Our starting design was a nanobody that sat with its CDR2 along a strand of its target, an HTH cro/C1-type domain-containing protein, and reached onto the neighbouring helices. Every structure and effect here was computed by comparing predicted interfaces; none was measured.

The target: MIDRPAQAGRYRHHRYRLAALFHHHHHNNHRETHHMTTTETAVEAPVEVYPPTYTEGLGELVRAHRMYLGLSQRDLAARLGMDRRDYQHIETGRDKCPPGLISKLDALSDEFAEQVDKVIAEAIASGGITIAVSNSGEPQDEWDRLVAGRAAIETDAEAPITLTIVGKQTTGRFAR

The starting nanobody: EVQLVESGGGLVQAGGSLRLSCVASGIISRDSRMAWYRQPPGNERDWVATIMGSMMIFADSVKGRFTVSRDNAKNTLYLQMNSLEPEDTATYYCWDSYNDIWGQGTLVTVSS

A model of the two together, with the target as the first chain:
Amino acid sequence: MIDRPAQAGRYRHHRYRLAALFHHHHHNNHRETHHMTTTETAVEAPVEVYPPTYTEGLGELVRAHRMYLGLSQRDLAARLGMDRRDYQHIETGRDKCPPGLISKLDALSDEFAEQVDKVIAEAIASGGITIAVSNSGEPQDEWDRLVAGRAAIETDAEAPITLTIVGKQTTGRFAR
Amino acid sequence: EVQLVESGGGLVQAGGSLRLSCVASGIISRDSRMAWYRQPPGNERDWVATIMGSMMIFADSVKGRFTVSRDNAKNTLYLQMNSLEPEDTATYYCWDSYNDIWGQGTLVTVSS
């Protein structure tokens, strides 16, 4: 089958948006790396900002994948089959990034993009579609909801995607 | 080998409701894209609805009236049809994208 031009008005510029990934490192635990705030190094020692001691730069790449997907740390950890706190420590650079995690995130981001492409292709083939998504809060439902949302933003203007909600939030986003 | 068997078709008055079932005799993945199509008498087969994961995707002609769902424990795809109109008269087919197979179809007739 002859494929369509790859650039038929569809843009993927939001695929790796870093600005939305600036997880305002303004979380309620603002204390810099602290060693008792003793007078030792903080007083006059040549105090340097402690660099990440484990996965230099990898925690930021892990975070970038999550932000591209639009998932919370809880939802991504669940999808990876990881304990939420273990995931959080990897993302912040506190713990080493385990072997294979980056490859798994690459594959997951590619799967997400492929699913978005399939939804847009359906919209183009039909001249527009309506997608009903579930707001149950379940991880897979949140994933599908993100796919549909991305597709609706990125679709061709002549192939609109209308989003509706059919599920009821049974226990909200805390039902993990 | 996977086979799809539709059921639930019949005669119904305009404004009525009907639920179609499509039972798979093999493994269908939760990630498998499955769809309903319909063929009105003397016409081409038209797409009706697709389920992909938990996304329910509808043709404009049926949005708000039809819903699609999947029961993985029963290997069954459902099409709930409400507010039926005579124009919905067709043979309805289930399709599974993974195996690229069709069911035999089930006839729905909506009388005025």

Numbering runs sequentially along each chain, not by an antibody scheme. The binder's M56 and F58 paired backbone to backbone with target A132 and T130. Binder I57 rested on target I129 and I131, while binder M55 lay among target V119, I131, D144, V147 and A148. Around this largely hydrophobic centre, binder S54 hydrogen-bonded to target D141 and D144, and binder R33 formed a salt bridge with target E122. Each round edited the best design so far, the template.

In round one, the variant with R to Y at position 30, G to A at 53 and I to L at 57 showed essentially unchanged predicted binding. Position 30 still lacked a steady contact, and 53 still grazed target D144. Leucine, similar in size to isoleucine, kept the packing on target I129 and I131 and also reached E122. We kept the original template.

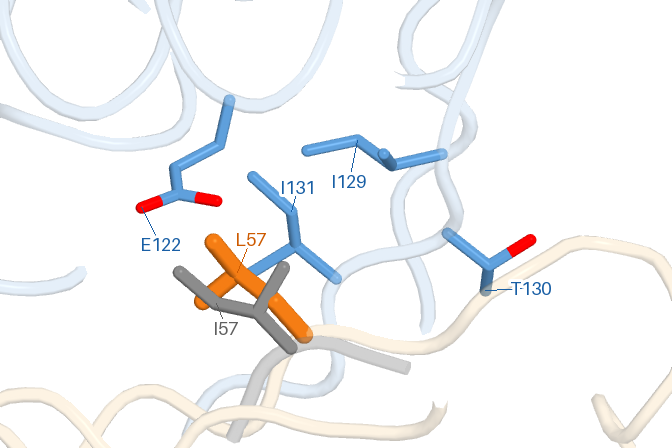
I to L at position 57, with the old side chain gray, the new one orange, and target E122, I129, T130 and I131 blue. Dashes in these pictures mark polar contacts in a single prediction; the text follows the consensus of the predictions, so the two can differ.

In round two, the predicted effect of S to N at position 54, S to D at 97 and D to N at 100 was positive. Binder D97 formed a salt bridge with target K118, where serine had no steady partner. N54 kept its bond to target D141 and the backbone bond to D144, losing serine's other bond to D144, while position 100 stayed unengaged. Elsewhere, binder T50 gained a hydrogen bond to target E122, and binder M55 traded packing on target V119 and A148 for a backbone bond to D144. The new charge pair plausibly helped, but was not tested alone. All three edits entered the template.

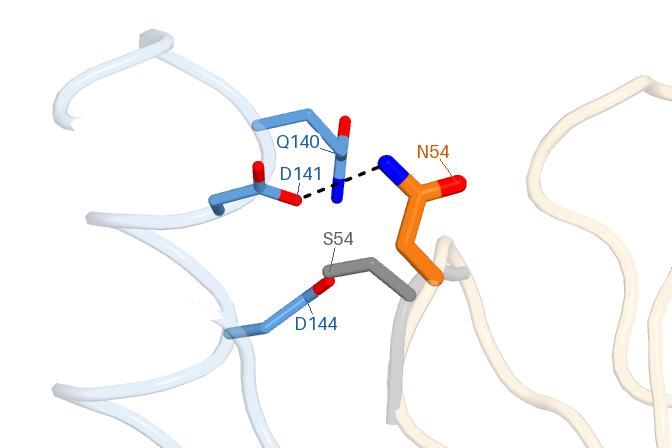
S to N at position 54, beside target Q140, D141 and D144.

Round three introduced N to G at position 54, I to V at 57 and D to H at 97, and what we got was a steep decline in predicted binding. The variant could not be placed reliably, so we can only infer why: it removed the amide near target D141, shortened the side chain on I129 and I131, and lost the acid facing K118.

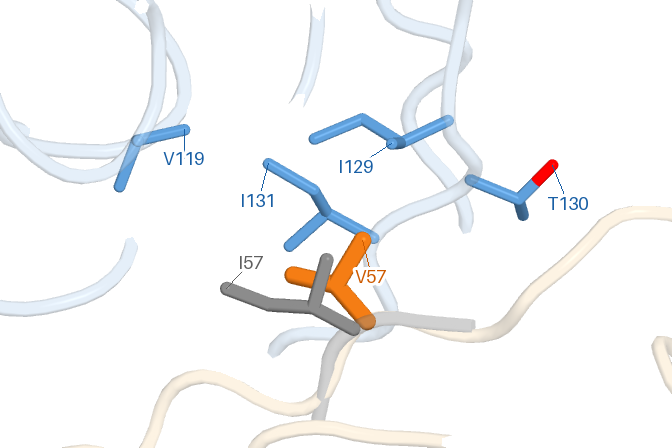
I to V at position 57, overlaid on the template's pose near target I129 and I131.

Introduced in round four, N to Y at position 54, M to F at 55 and F to T at 58 were a major setback for predicted binding. No dependable pose emerged. Rigid rings may have fitted poorly where asparagine had bonded to target D141 and flexible methionine had lain against I131 and V147.

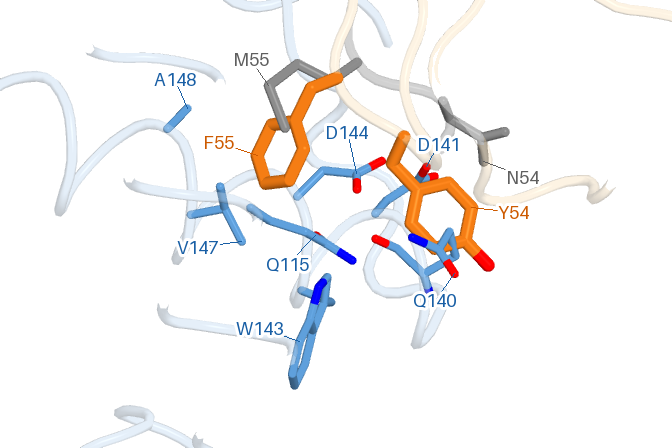
N to Y at position 54 and M to F at 55, overlaid near target D141, D144 and V147.

Applied in round five, T to K at position 50, M to F at 52 and M to R at 55 strongly disfavored modelled binding, leaving the pose uncertain. Threonine had bonded to target E122, and binder M52 had touched target Q115. Arginine at 55 would bring charge against hydrophobic target I131 and V147, a possible cost even with D144 nearby.

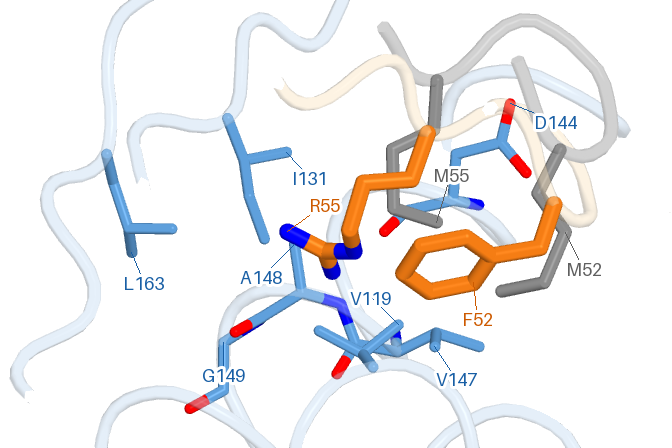
M to R at position 55 and M to F at 52, overlaid near target V119, I131, D144 and V147.

In round six, the variant with D to H at position 31, R to D at 33 and D to W at 97 showed reduced predicted binding. Position 31 stayed unengaged, and the salt bridges to target E122 and K118 disappeared. The nanobody took a different pose, with its W97 against target K96, P98 and P99, suggesting that those charge pairs had helped orient it.

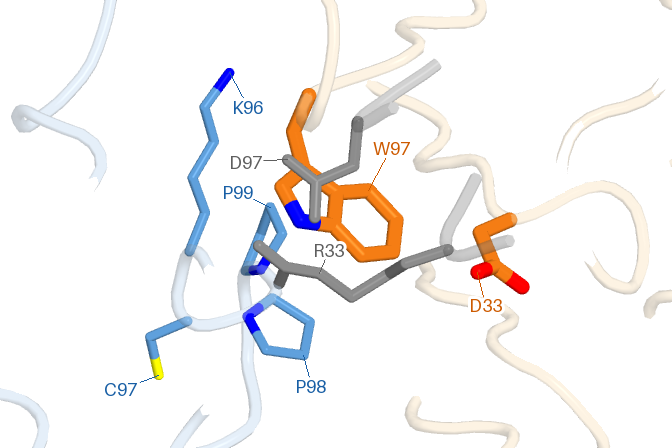
D to W at position 97 and R to D at 33, with the old binder laid onto the new pose near target K96, P98 and P99.

In round seven, the computed effect of I to V at position 57 and F to R at 58 was sharply negative, with no trustworthy placement. Valine may have covered target I129 and I131 less fully. Binder F58 had bonded to target T130 through its backbone, so that contact says little about arginine's part.

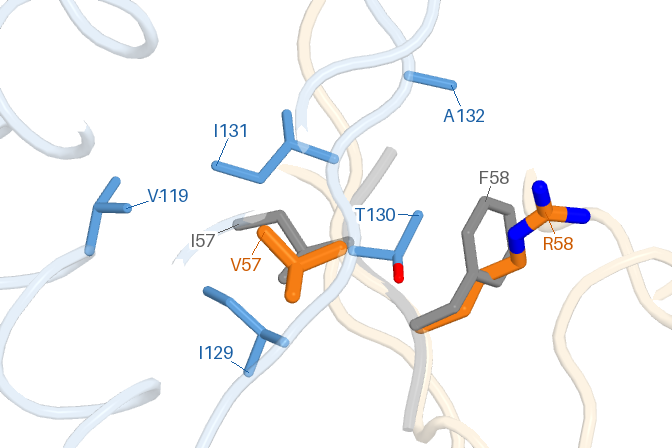
I to V at position 57 and F to R at 58, overlaid near target I129, T130 and I131.

Round eight brought R to F at position 30, G to P at 53 and M to A at 55, and with them a large fall in predicted binding. The pose was unresolved. Position 30 had no steady contact to lose, but alanine could hardly match methionine's reach toward target I131 and V147, and proline may have strained the loop beside Q140 and D144.

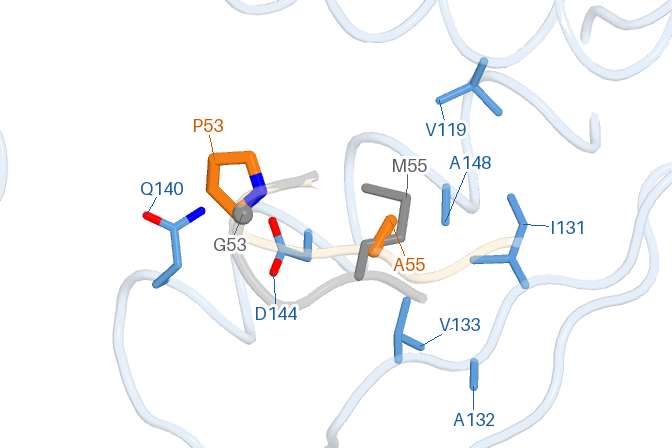
M to A at position 55 and G to P at 53, overlaid near target I131, Q140 and D144.

In round nine, M to S at position 52, G to N at 53 and M to L at 56 were a severe setback for modelled binding, yielding no reliable complex. The methionines had rested on target Q115 and A132. Asparagine may have crowded the spot where glycine skimmed target Q140 and D144, although the edits cannot be separated.

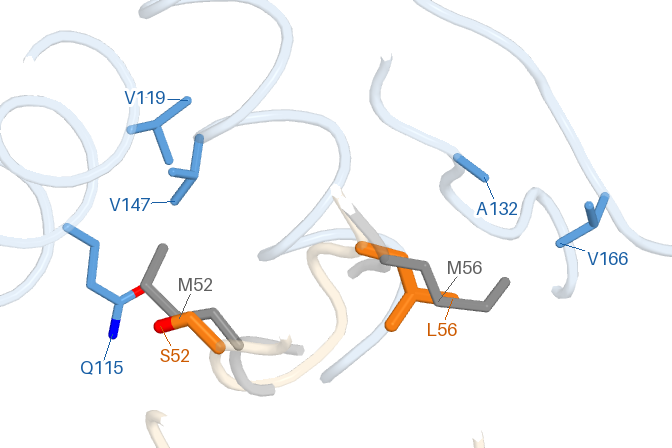
M to S at position 52 and M to L at 56, overlaid near target Q115 and A132.

Applied in round ten, M to R at position 52, N to K at 54 and I to F at 57 heavily disfavored predicted binding. The placement was doubtful. Lysine may not have reproduced asparagine's hydrogen bond, despite the negative charge on target D141, and phenylalanine may have been too bulky over I129 and I131.

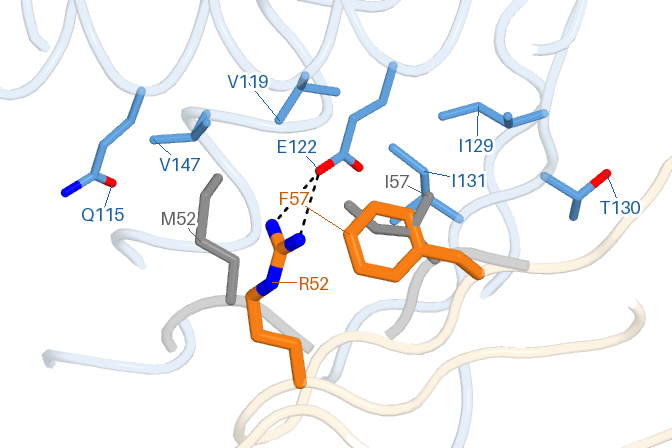
I to F at position 57 and M to R at 52, with target Q115, I129 and I131.

In round eleven, the variant with D to Y at position 31 and F to N at 58 showed greatly reduced predicted binding and no settled pose. Binder D31 had lacked a steady partner, and F58 had used its backbone to hold target T130, so the contacts did not explain this loss.

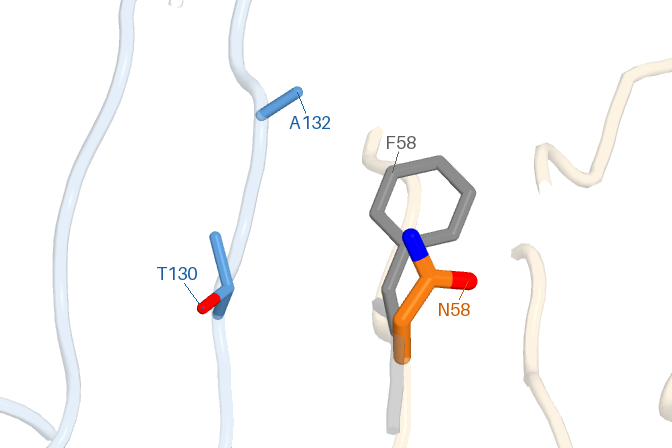
F to N at position 58, beside target T130 and A132.

In round twelve, the modelled effect of T to I at position 50, I to A at 57 and F to L at 58 was strongly negative, without a credible pose. Isoleucine lacked the hydroxyl to bond with target E122, and alanine probably left I129 and I131 poorly covered. The template remained that of round two.

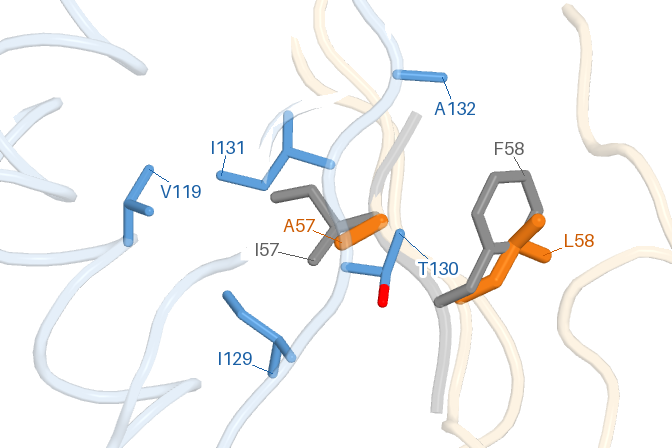
I to A at position 57 and F to L at 58, overlaid near target I129, T130 and I131.

Round thirteen introduced D to Y at position 31 and S to G at 32, and we got a large improvement in predicted binding. Neither old residue had held the target steadily. Now the tyrosine lay against target Q140, and binder M55 also reached target V133. Glycine made no steady contact but may have let the loop position the ring. The same tyrosine had appeared in round eleven, so its companions evidently mattered. Both edits joined the template.

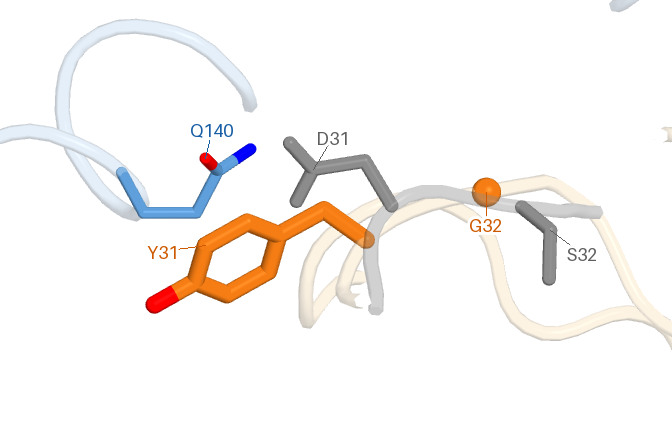
D to Y at position 31 and S to G at 32, with target Q140.

Introduced in round fourteen, N to S at position 54 and D to M at 97 were a major setback for computed binding, and the pose became uncertain. Binder D97 had by now formed salt bridges with target R4 and K118, which methionine could not do. Since serine had bonded to target D141 in the starting design, the missing acid seemed the likelier cause.

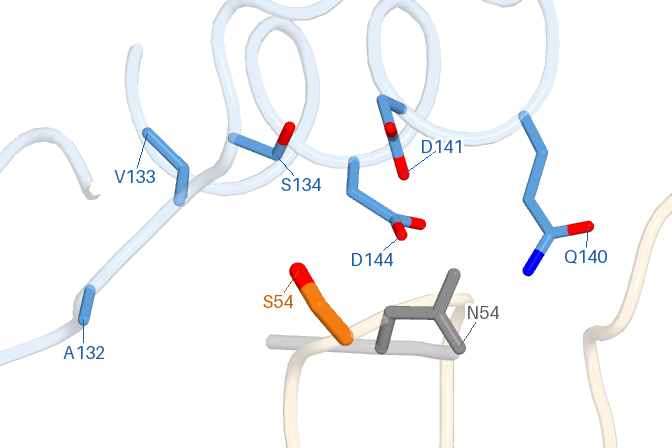
N to S at position 54, near target Q140, D141 and D144.

Applied in round fifteen, Y to T at position 31, M to K at 52 and N to Y at 54 strongly disfavored predicted binding. With no firm pose, we can only suspect the loss of the ring on target Q140, a new charge beside V119, or excess bulk at D141.

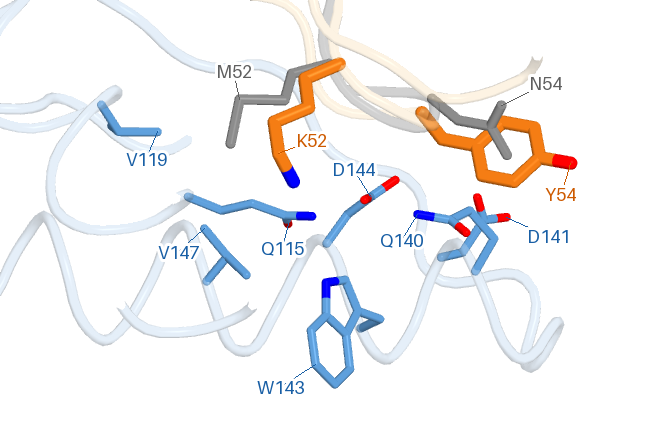
M to K at position 52 and N to Y at 54, overlaid near target Q115, V119 and D141.

In round sixteen, the variant with M to S at position 52, F to N at 58 and Y to E at 98 showed improved predicted binding. Serine gave up methionine's packing on target Q115 and V119 and only brushed D144. N58 preserved the backbone bond to target T130, while position 98 remained unengaged. Binder D60 gained a backbone bond to target G128 and packing on G128 and I129, apparently extending the strand pairing, and binder R33 no longer held its charge close to target K118's. The edits at 52 and 58 had each appeared in a much poorer variant, so context seemed to matter again. All three were carried forward.

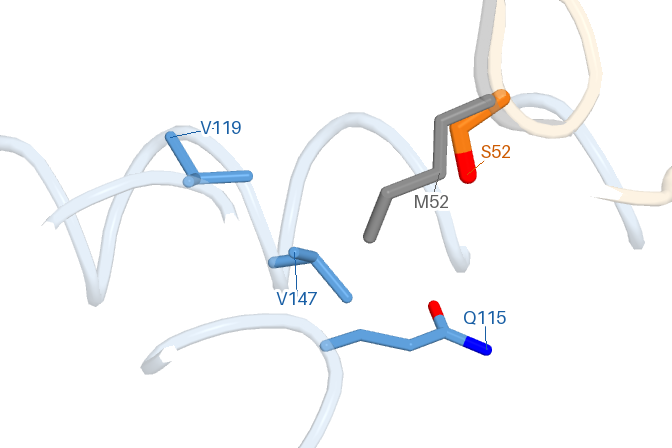
M to S at position 52, with target Q115, V119 and V147.

In round seventeen, the predicted effect of G to Y at position 53 and M to N at 56 was severely negative, leaving no convincing pose. Tyrosine may not have fitted beside target Q140 and D144, and asparagine may have packed less well on A132. The template stood.

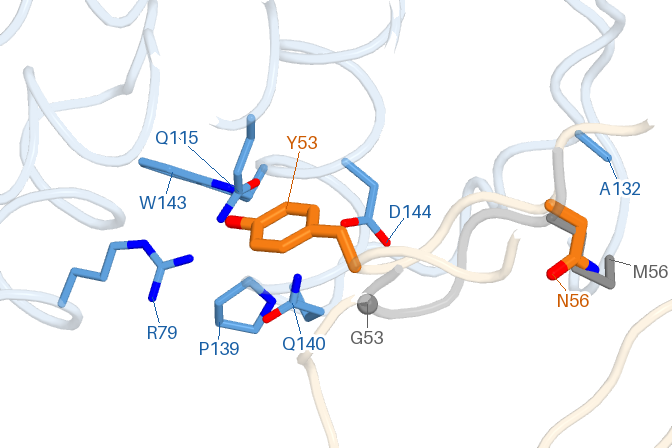
G to Y at position 53 and M to N at 56, overlaid near target A132, Q140 and D144.

The best design was therefore that of round sixteen, which also carried the edits of rounds two and thirteen. Its interface was confidently modelled, and its predicted binding was far better than at the start.

Its sequence: EVQLVESGGGLVQAGGSLRLSCVASGIISRYGRMAWYRQPPGNERDWVATISGNMMINADSVKGRFTVSRDNAKNTLYLQMNSLEPEDTATYYCWDDENNIWGQGTLVTVSS

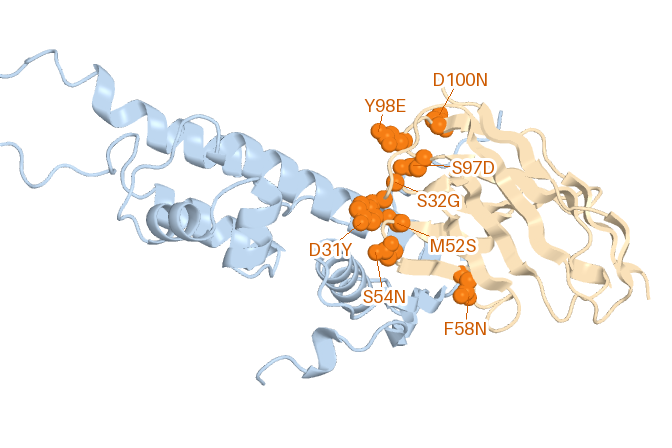
The final complex, with the target pale blue, the binder pale orange and the side chains that differ from the start as orange spheres.

So what did this target want? The predictions favored a binder strand pairing through positions 56, 58 and 60 with target A132, T130 and G128. Beside it, they favored flexible, hydrophobic methionine at 55 against target I131, V133 and V147, and isoleucine or leucine at 57 over target I129 and I131.

Around that centre, they favored matched polar partners: binder R33, W47 and T50 for target E122, an acid at 97 for target K118, and a small hydrogen-bonding residue at 54 for target D141 and D144. Tyrosine at 31, against target Q140, did well when accompanied by glycine at 32.

The predictions disfavored variants with anything larger than alanine at 53, bulky residues at 54, replacements for the methionines at 55 and 56, smaller or aromatic residues at 57, or no acid at 97 once it was in place. Because every round combined edits, these remain inferences about each position in its context.